The target is a DUF4907 domain-containing protein from Flavobacterium sp. 9R, possibly just one domain of it. The site lies near its C-terminus, where helices and the loop that ends the chain present leucines and isoleucines among charged side chains.

Target sequence: MIINVLTKNCWQNGQQFLKIKYKNGLPALVFAFFLYACSPKKEYQLETIKVNNGWGYTITLGDKTIIKQTIIPVISKEKSFETEKDALKLGTLVVDKLNHDLSPTITKKDIILLAIKI

The starting binder, a 117-residue nanobody: EVQLVESGGGLVQPGGSLRLSCAASGGTLSGSSMGWFRQAPGKEREFVAAISTDEDLTAYADSVKGRFTISADNSKNTAYLQMNSLKPEDTAVYYCAKGRLFRLYDWGQGTLVTVSS

This is the structural model for those sequences.
């Protein structure tokens, strides 16, 4: 399962850009630039992956994989996520942290509160 | 959607004990997780303790380790927070929470704990 987490701030940035006073002969260039600048910025992409003994996830920014998580973090045993849903739950939390400029570190409370099977 | 009702809050002297309860309805605790959070006046809500009811797994904030104990009774559909050796800095509204999706929780209404001489 692939989930795209997008932050759309384009309208606010576009409104700010449109407050710039136009000079004669430039409105078409500013308008064209506004449409180009309003393209959605590519964000972190989460994908679940099937592994031999369960599930994992990858997080990609653009064409680069920045995180590949094939085991449940923070627990003492090496175990992959039992279900795709559990991998998705934790991967979604990591993407949310990254989108808010928070540390993507996972703690024991995160495993518990997401009800990840261990 | 599960409904959560906290109880057991009150006024207690420093060094005293209280036991908070969180009764769940509209769902079952089995196969889920429960947590306690607290919010002191003028502060953000902070994590206190969590339990996975099926995995027998617990976690605590550093400020409460050794003093607080979380437990659950699936037959009563209730989670508990035993609070011992209470300090004035433990004064807060305590909320129980049930995990849903990533950081989404079902929240209770809260129960006030005041620790004061």
């Amino acid at each position: 399962m692939i989930i795209n987490v997008l932050t759309k701030n384009c309208w606010q940035n576009g409104q700010q850009f449109l407050k710039i006073k136009y000079k004669n002969g430039l409105p078409a260039l500013v308008f064209a630039f506004f449409l180009y600048a309003c393209s959605p910025k590519k964000e972190y992409q989460l994908e679940t992956i099937k592994v031999n003994n369960g599930w994992g996830y990858t997080i990609t920014l653009g064409d680069k994989t920045i995180i590949k998580q094939t085991i449940i973090p923070v627990i003492s045993k090496e175990k992959s996520f039992e279900t795709e849903k559990d991998a998705l739950k934790l991967g979604t939390l990591v993407v949310d942290k990254l989108n808010h400029d928070l540390s993507p570190t996972i703690t024991k409370k995160d495993i518990i509160l997401l009800a990840i099977k261990i | 959607e599960v409904q959560l009702v906290e109880s057991g809050g009150g006024l207690v002297q420093p060094g005293g004990s209280l036991r908070l309860s969180c009764a769940a309805s509209g769902g079952t605790l089995s196969g889920s997780s429960m947590g306690w959070f607290r919010q002191a006046p003028g502060k953000e809500r902070e994590f206190v303790a969590a339990i996975s009811t099926d995995e027998d797994l617990t976690a605590y904030a550093d400020s409460v380790k050794g003093r607080f104990t979380i437990s659950a009774d699936n037959s009563k559909n209730t989670a508990y927070l035993q609070m011992n050796s209470l300090k004035p800095e433990d004064t807060a509204v305590y909320y129980c929470a049930k995990g849903r999706l990533f950081r989404l929780y079902d929240w209770g209404q809260g129960t006030l704990v005041t620790v004061s001489s």

Initially, the binder's CDR1, CDR2 and framework Phe47 cover the target from Lys108 to Ile118, while CDR3 reaches target Leu113 and the helix around Leu93. All structures and binding effects here are computed rather than measured, so they may be mistaken. Each round mutates the incumbent, meaning the best design so far, and is judged against it.

When round 1 introduces valine in place of Phe102 and leucine in place of Arg103, predicted binding declines. In CDR3, Val102 keeps the phenylalanine's contacts with target Thr92 and Leu93 and trades Asp96 for Lys89 and Leu114. Leu103 settles against target Leu93 and Asp96, where arginine only grazed the surface. A greasy group beside a carboxylate may be unfavorable, but the contacts don't clearly explain the loss.

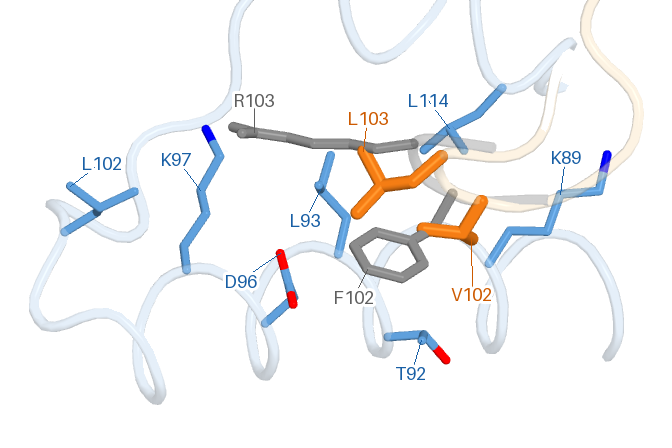
Valine in place of Phe102 and leucine in place of Arg103 near target Thr92, Leu93 and Asp96, with old side chains gray, new ones orange and target residues blue. The close-ups each come from a single predicted structure, whose polar contacts are dashed; the text goes by what most predictions agree on, which may be fewer bonds.

With asparagine in place of Ser52 and valine in place of Phe102, the round 2 binder is expected to bind more tightly. In CDR2, Asn52 extends serine's light touch on target Ile112 to Ala115 and Ile116, while Val102 holds target Thr92 and Leu93 but leaves Asp96. Binder Glu55 also gains a hydrogen bond to the target's Ile118 backbone. Either mutation could be responsible, and both carry forward.

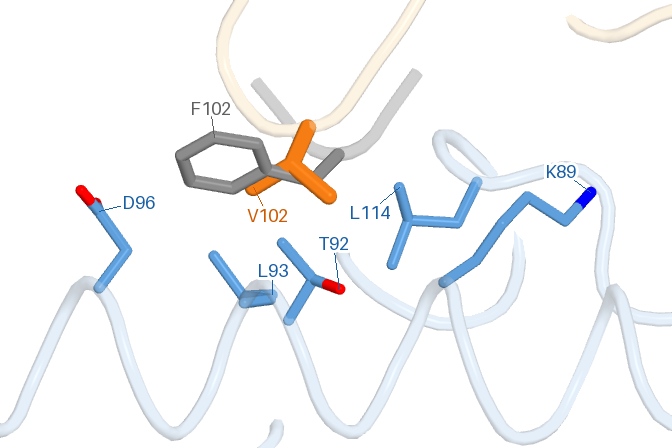
Valine in place of Phe102, with target Thr92, Leu93 and Asp96.

If I had to sum up the prediction for round 3, valine in place of Glu55 and phenylalanine in place of Tyr105, it'd be far worse. Val55 still meets target Ile118, but its side chain cannot hydrogen-bond and no longer reaches Lys117. Phe105 keeps tyrosine's contact with target Leu113. Elsewhere, binder Phe37 loses target Leu113 and binder Leu57 loses target Ile118, suggesting a wider loosening.

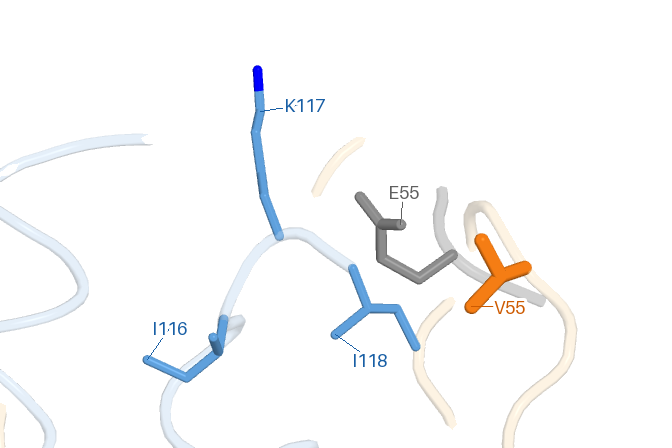
Valine in place of Glu55, with target Ile116, Lys117 and Ile118.

When round 4 puts valine in place of Glu55 and leucine in place of Arg103, predicted binding falls sharply. The variant cannot be placed reliably on the target. In the incumbent, Glu55 bonds to the target's Ile118 backbone and Arg103 forms a salt bridge with target Asp96, and neither hydrocarbon replacement can do those jobs.

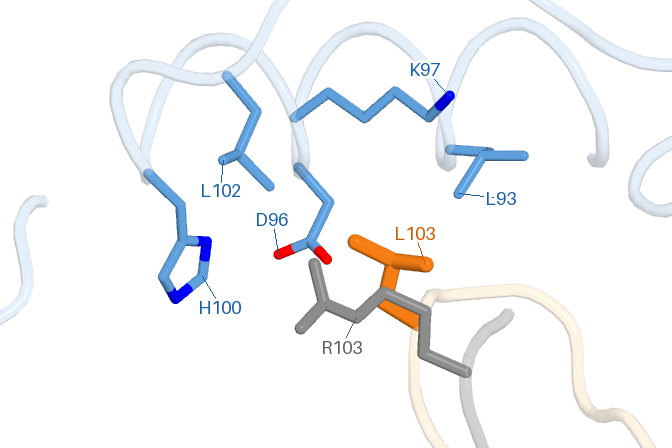
Leucine in place of Arg103, with target Leu93, Asp96 and Lys97.

With methionine in place of Ser33 and serine in place of Thr58, the round 5 binder is expected to bind much less tightly. No dependable binding arrangement emerges. In the incumbent, Ser33 in CDR1 hydrogen-bonds to the target's Ile112 backbone, a close approach that may leave no room for methionine. Thr58 bonds to target Lys108 through its own backbone, which serine could in principle preserve.

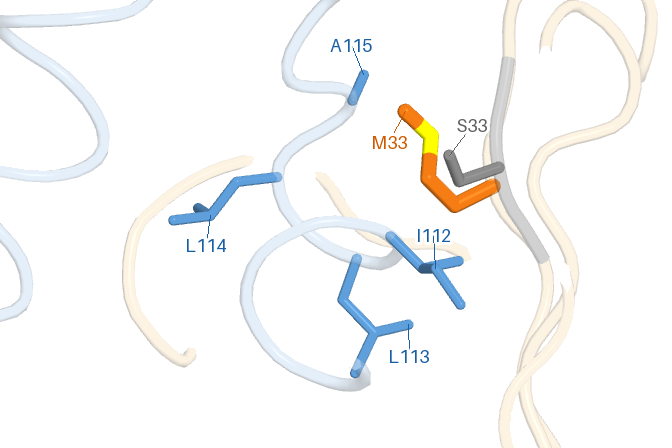
Methionine in place of Ser33, with target Ile112, Leu113 and Ala115.

For round 6, tyrosine in place of Leu57 and valine in place of Tyr105, I'd sum up the prediction as far worse. The incumbent's Leu57 lies against target Ile112 and Ile118, and its Tyr105 against target Leu113. Enlarging one while shrinking the other might spoil both fits, though the variant's position is too uncertain to tell.

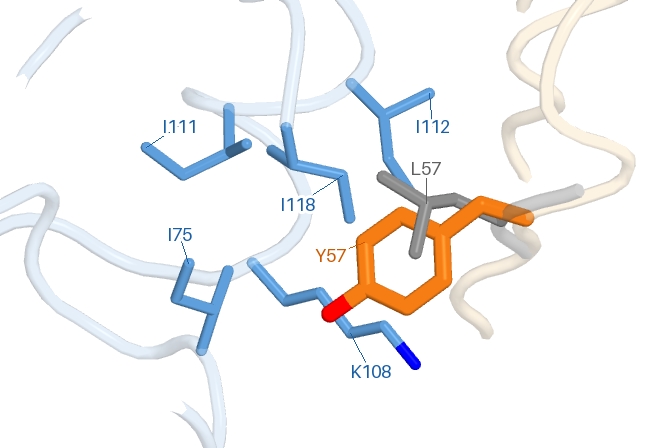
Tyrosine in place of Leu57, overlaid on the incumbent's pose, with target Lys108, Ile112 and Ile118.

When round 7 introduces leucine in place of Ser33 and threonine in place of Gly99, modelled binding drops steeply. There is no trustworthy complex to inspect. Leucine removes the serine hydroxyl beside target Ile112, and threonine adds a branched side chain where CDR3's glycine skimmed target Leu113, so crowding is plausible.

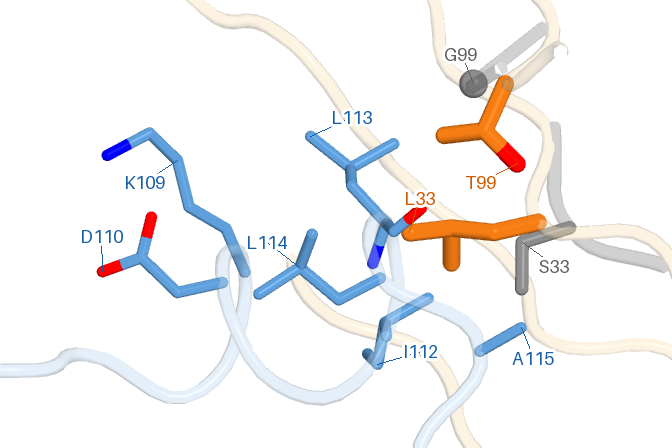
Leucine in place of Ser33 and threonine in place of Gly99, overlaid on the incumbent's pose, with target Ile112 and Leu113.

With threonine in place of Ile51 and valine in place of Thr58, the round 8 binder is expected to bind less tightly. Locally, little changes: Thr51 still brushes target Ile112, and Val58 keeps the backbone bond to target Lys108. Binder Ser33 and Leu57 gain some packing, but Glu55 lets go of target Lys117 and Ile118, perhaps because CDR2 shifts.

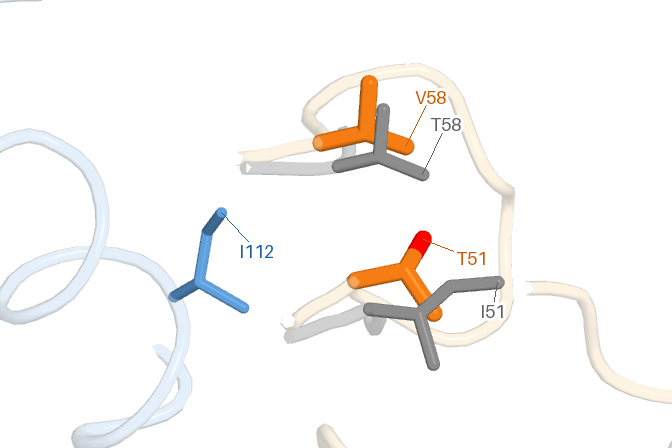
Threonine in place of Ile51 and valine in place of Thr58, with target Ile112.

Round 9 tries phenylalanine in place of Thr58 and lysine in place of Arg103, and in a word the prediction is worse. Phe58 retains the backbone bond to target Lys108. Lys103 keeps arginine's charge yet loses the salt bridge with target Asp96 and the packing against Leu93, so charge alone seems not to reproduce arginine's fit.

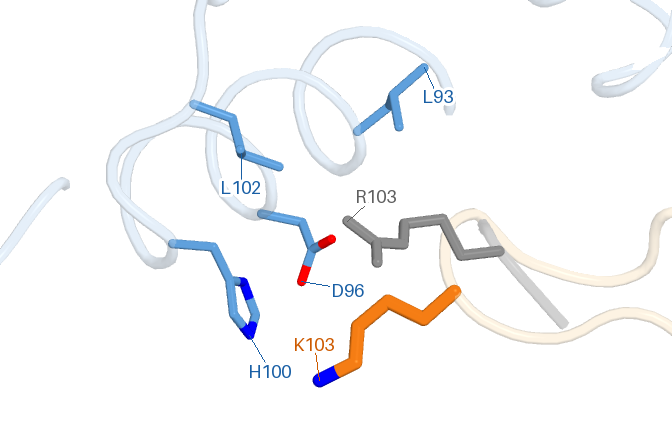
Lysine in place of Arg103, with target Leu93 and Asp96.

When round 10 puts glutamate in place of Leu57 and leucine in place of Tyr105, predicted binding declines severely. Glu57 keeps contact with target Ile112 and Ile118 and adds a salt bridge to Lys108, but binder Leu105 and Phe37 both come away from target Leu113, and Glu55 on the binder loses its hydrogen bond. The ion pair probably can't repay those losses plus the cost of a charge among isoleucines.

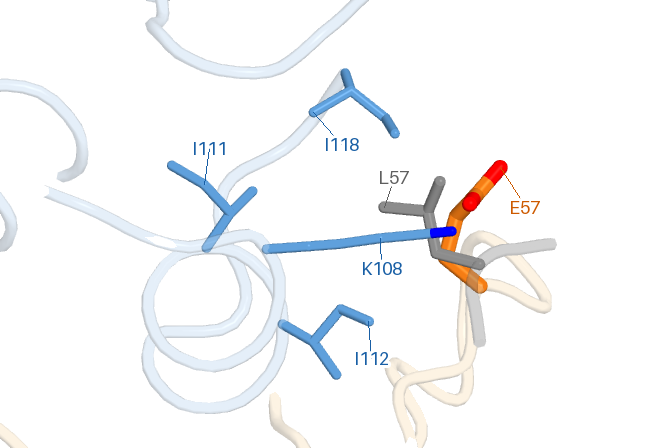
Glutamate in place of Leu57, with target Lys108, Ile112 and Ile118.

With phenylalanine in place of both Gly99 and Tyr105, the round 11 binder is expected to bind far less tightly. Phe99 turns a glancing contact into packing against target Leu113 and Leu114, and Phe105 stays on Leu113. However, binder Phe37 loses that same leucine and binder Glu55 loses its hydrogen bond, so the added ring may displace other contacts.

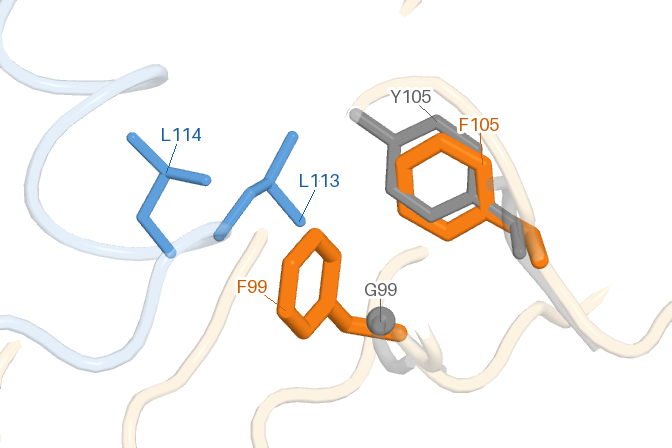
Phenylalanine in place of Gly99 and Tyr105, with target Leu113 and Leu114.

My word for the prediction in round 12, phenylalanine in place of Val102 and leucine in place of Arg103, is worse. Phe102 finds no lasting contact, while Leu103 takes over valine's patch at target Thr92 and Leu93 and also reaches Leu114. The salt bridge to target Asp96 is gone, apparently without enough in return.

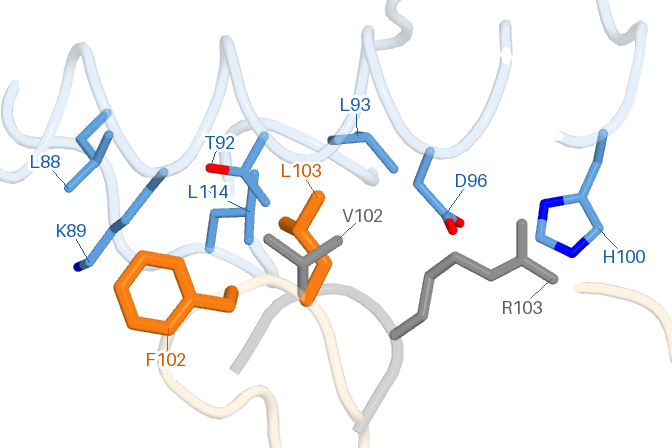
Phenylalanine in place of Val102 and leucine in place of Arg103, with target Thr92, Leu93, Asp96 and Leu114.

When round 13 introduces glycine in place of Asp56 and proline in place of Gly99, predicted binding improves. Pro99 rests against target Leu113, which glycine only skimmed, and may also stiffen CDR3. Binder position 56 makes no stable contact either way, so any effect there is probably indirect. The binder gains packing against target Lys108, Leu114 and Ala115, although its Glu55 hydrogen bond and Phe37 contact disappear. Both mutations join the incumbent.

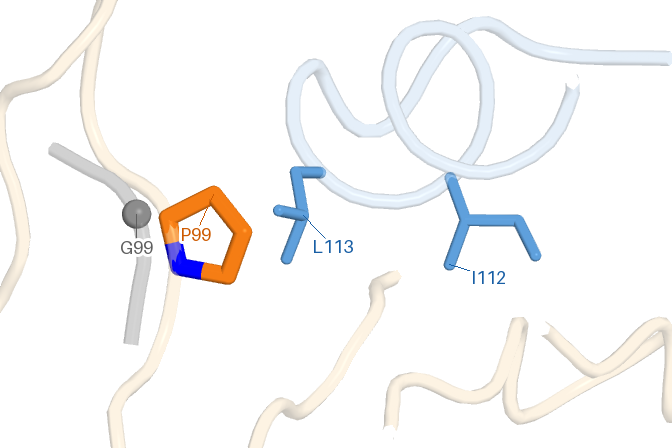
Proline in place of Gly99, with target Ile112 and Leu113.

With tryptophan in place of Ser33 and glycine in place of Glu55, the round 14 binder is expected to bind much more weakly. Its placement is unresolved. An indole ring is probably too big for serine's spot against target Ile112 and Ala115, and glycine has no side chain to replace glutamate's contact with target Ile118.

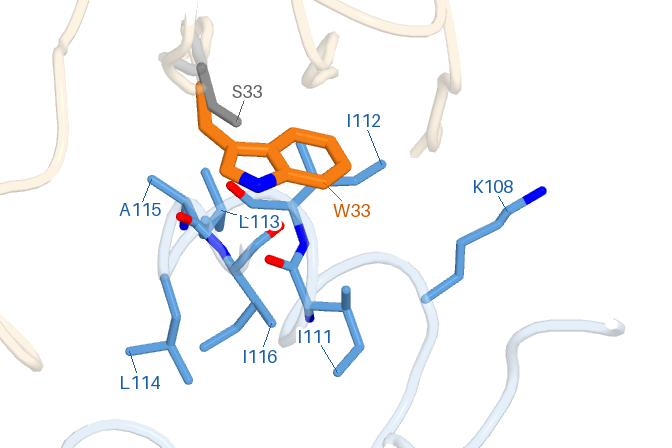
Tryptophan in place of Ser33, overlaid on the incumbent's pose, with target Ile112 and Ala115.

Round 15 brings glycine in place of Leu101 and leucine in place of Arg103, and in a word the prediction is better. Leu101 had no persistent contact, whereas Gly101 lightly touches target Leu114. Leu103 exchanges the salt bridge with target Asp96 for hydrophobic contact with Leu93. This leucine appeared in losing pairs earlier, so either glycine supplies the gain or the altered loop now suits leucine. Both mutations are kept.

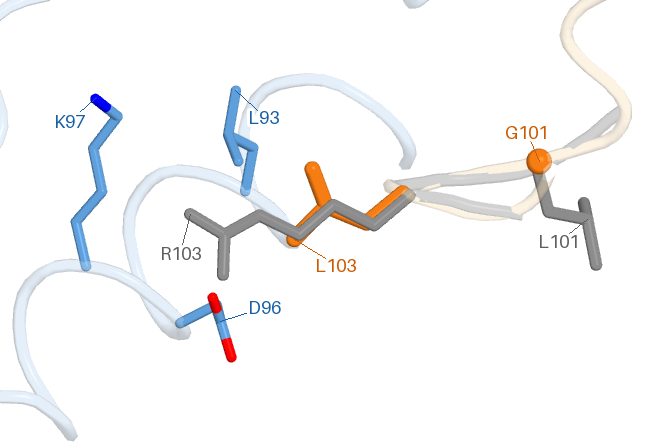
Glycine in place of Leu101 and leucine in place of Arg103, with target Leu93 and Asp96.

When round 16 puts threonine in place of Ser33 and leucine in place of Ala59, computed binding falls a long way. No reliable geometry results. Threonine keeps a hydroxyl but adds a methyl near target Ile112, and leucine adds bulk where CDR2's alanine nestled against target Lys108 and Lys109. Either could overfill a tight space.

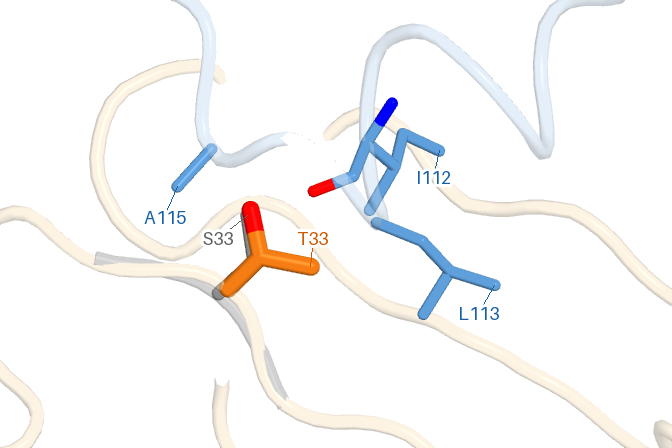
Threonine in place of Ser33, overlaid on the incumbent's pose, with target Ile112, Leu113 and Ala115.

With alanine in place of Asn52 and serine in place of Pro99, the round 17 binder is expected to bind far less tightly. Ala52 loses asparagine's light contacts with target Ile116 and Ile118. Ser99 swaps packing against target Leu113 for a hydrogen bond to its backbone. Binder Ser33 and Leu57 also lose target Ala115 and Ile118 respectively, suggesting that the lost packing outweighs the new bond.

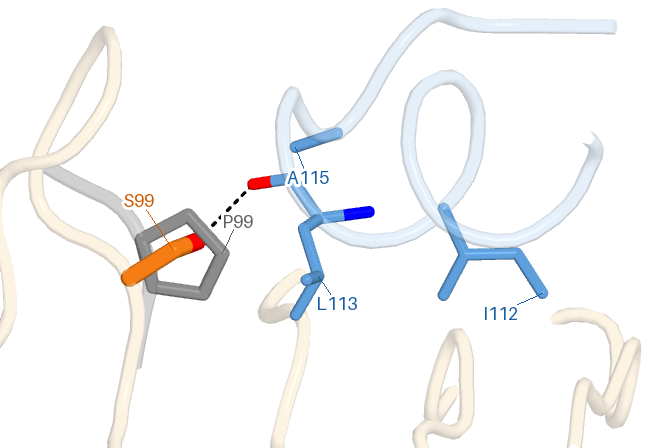
Serine in place of Pro99, with target Ile112, Leu113 and Ala115.

If I had to sum up the prediction for round 18, arginine in place of Ser33 and isoleucine in place of Leu57, it'd be far worse. Arg33 still lies against target Ile112 and Ala115 but lacks serine's bond to the backbone. Ile57 keeps target Ile112 and Ile118 while losing Lys108. Either loss could contribute.

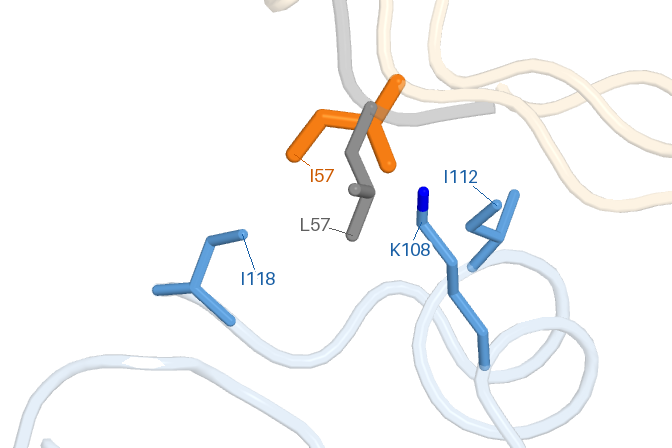
Isoleucine in place of Leu57, with target Lys108, Ile112 and Ile118.

The best design overall comes from round 15 and is predicted to bind far better than the start. It carries Asn52, Gly56, Pro99, Gly101, Val102 and Leu103.

Final sequence: EVQLVESGGGLVQPGGSLRLSCAASGGTLSGSSMGWFRQAPGKEREFVAAINTDEGLTAYADSVKGRFTISADNSKNTAYLQMNSLKPEDTAVYYCAKPRGVLLYDWGQGTLVTVSS

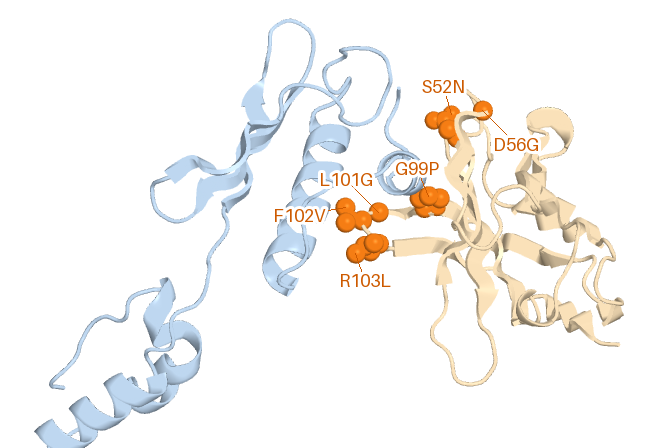
The whole final complex, with the target pale blue, the binder pale orange and side chains that differ from the start as orange spheres.

The predictions favor snug, largely hydrophobic coverage of target Ile112, Leu113 and Ile118. On the binder, that means aromatic Phe47 and Tyr105, compact Ala50 and Pro99, aliphatic Leu57, and a small Ser33 that hydrogen-bonds to the target backbone. Binder Thr58 and Ala59 meet target Lys108, polar Asn52 and Glu55 face the target's tail, and aliphatic Val102 and Leu103, following Gly101, cover the helix around target Leu93.

Because mutations came in pairs, the cautions for single positions are inferences. Every pair that enlarged binder Ser33 or replaced Glu55, Leu57 or Tyr105 fares far worse in the predictions, so I'd leave those alone. I'd also avoid giving up packing around target Leu113 for a new hydrogen bond or salt bridge.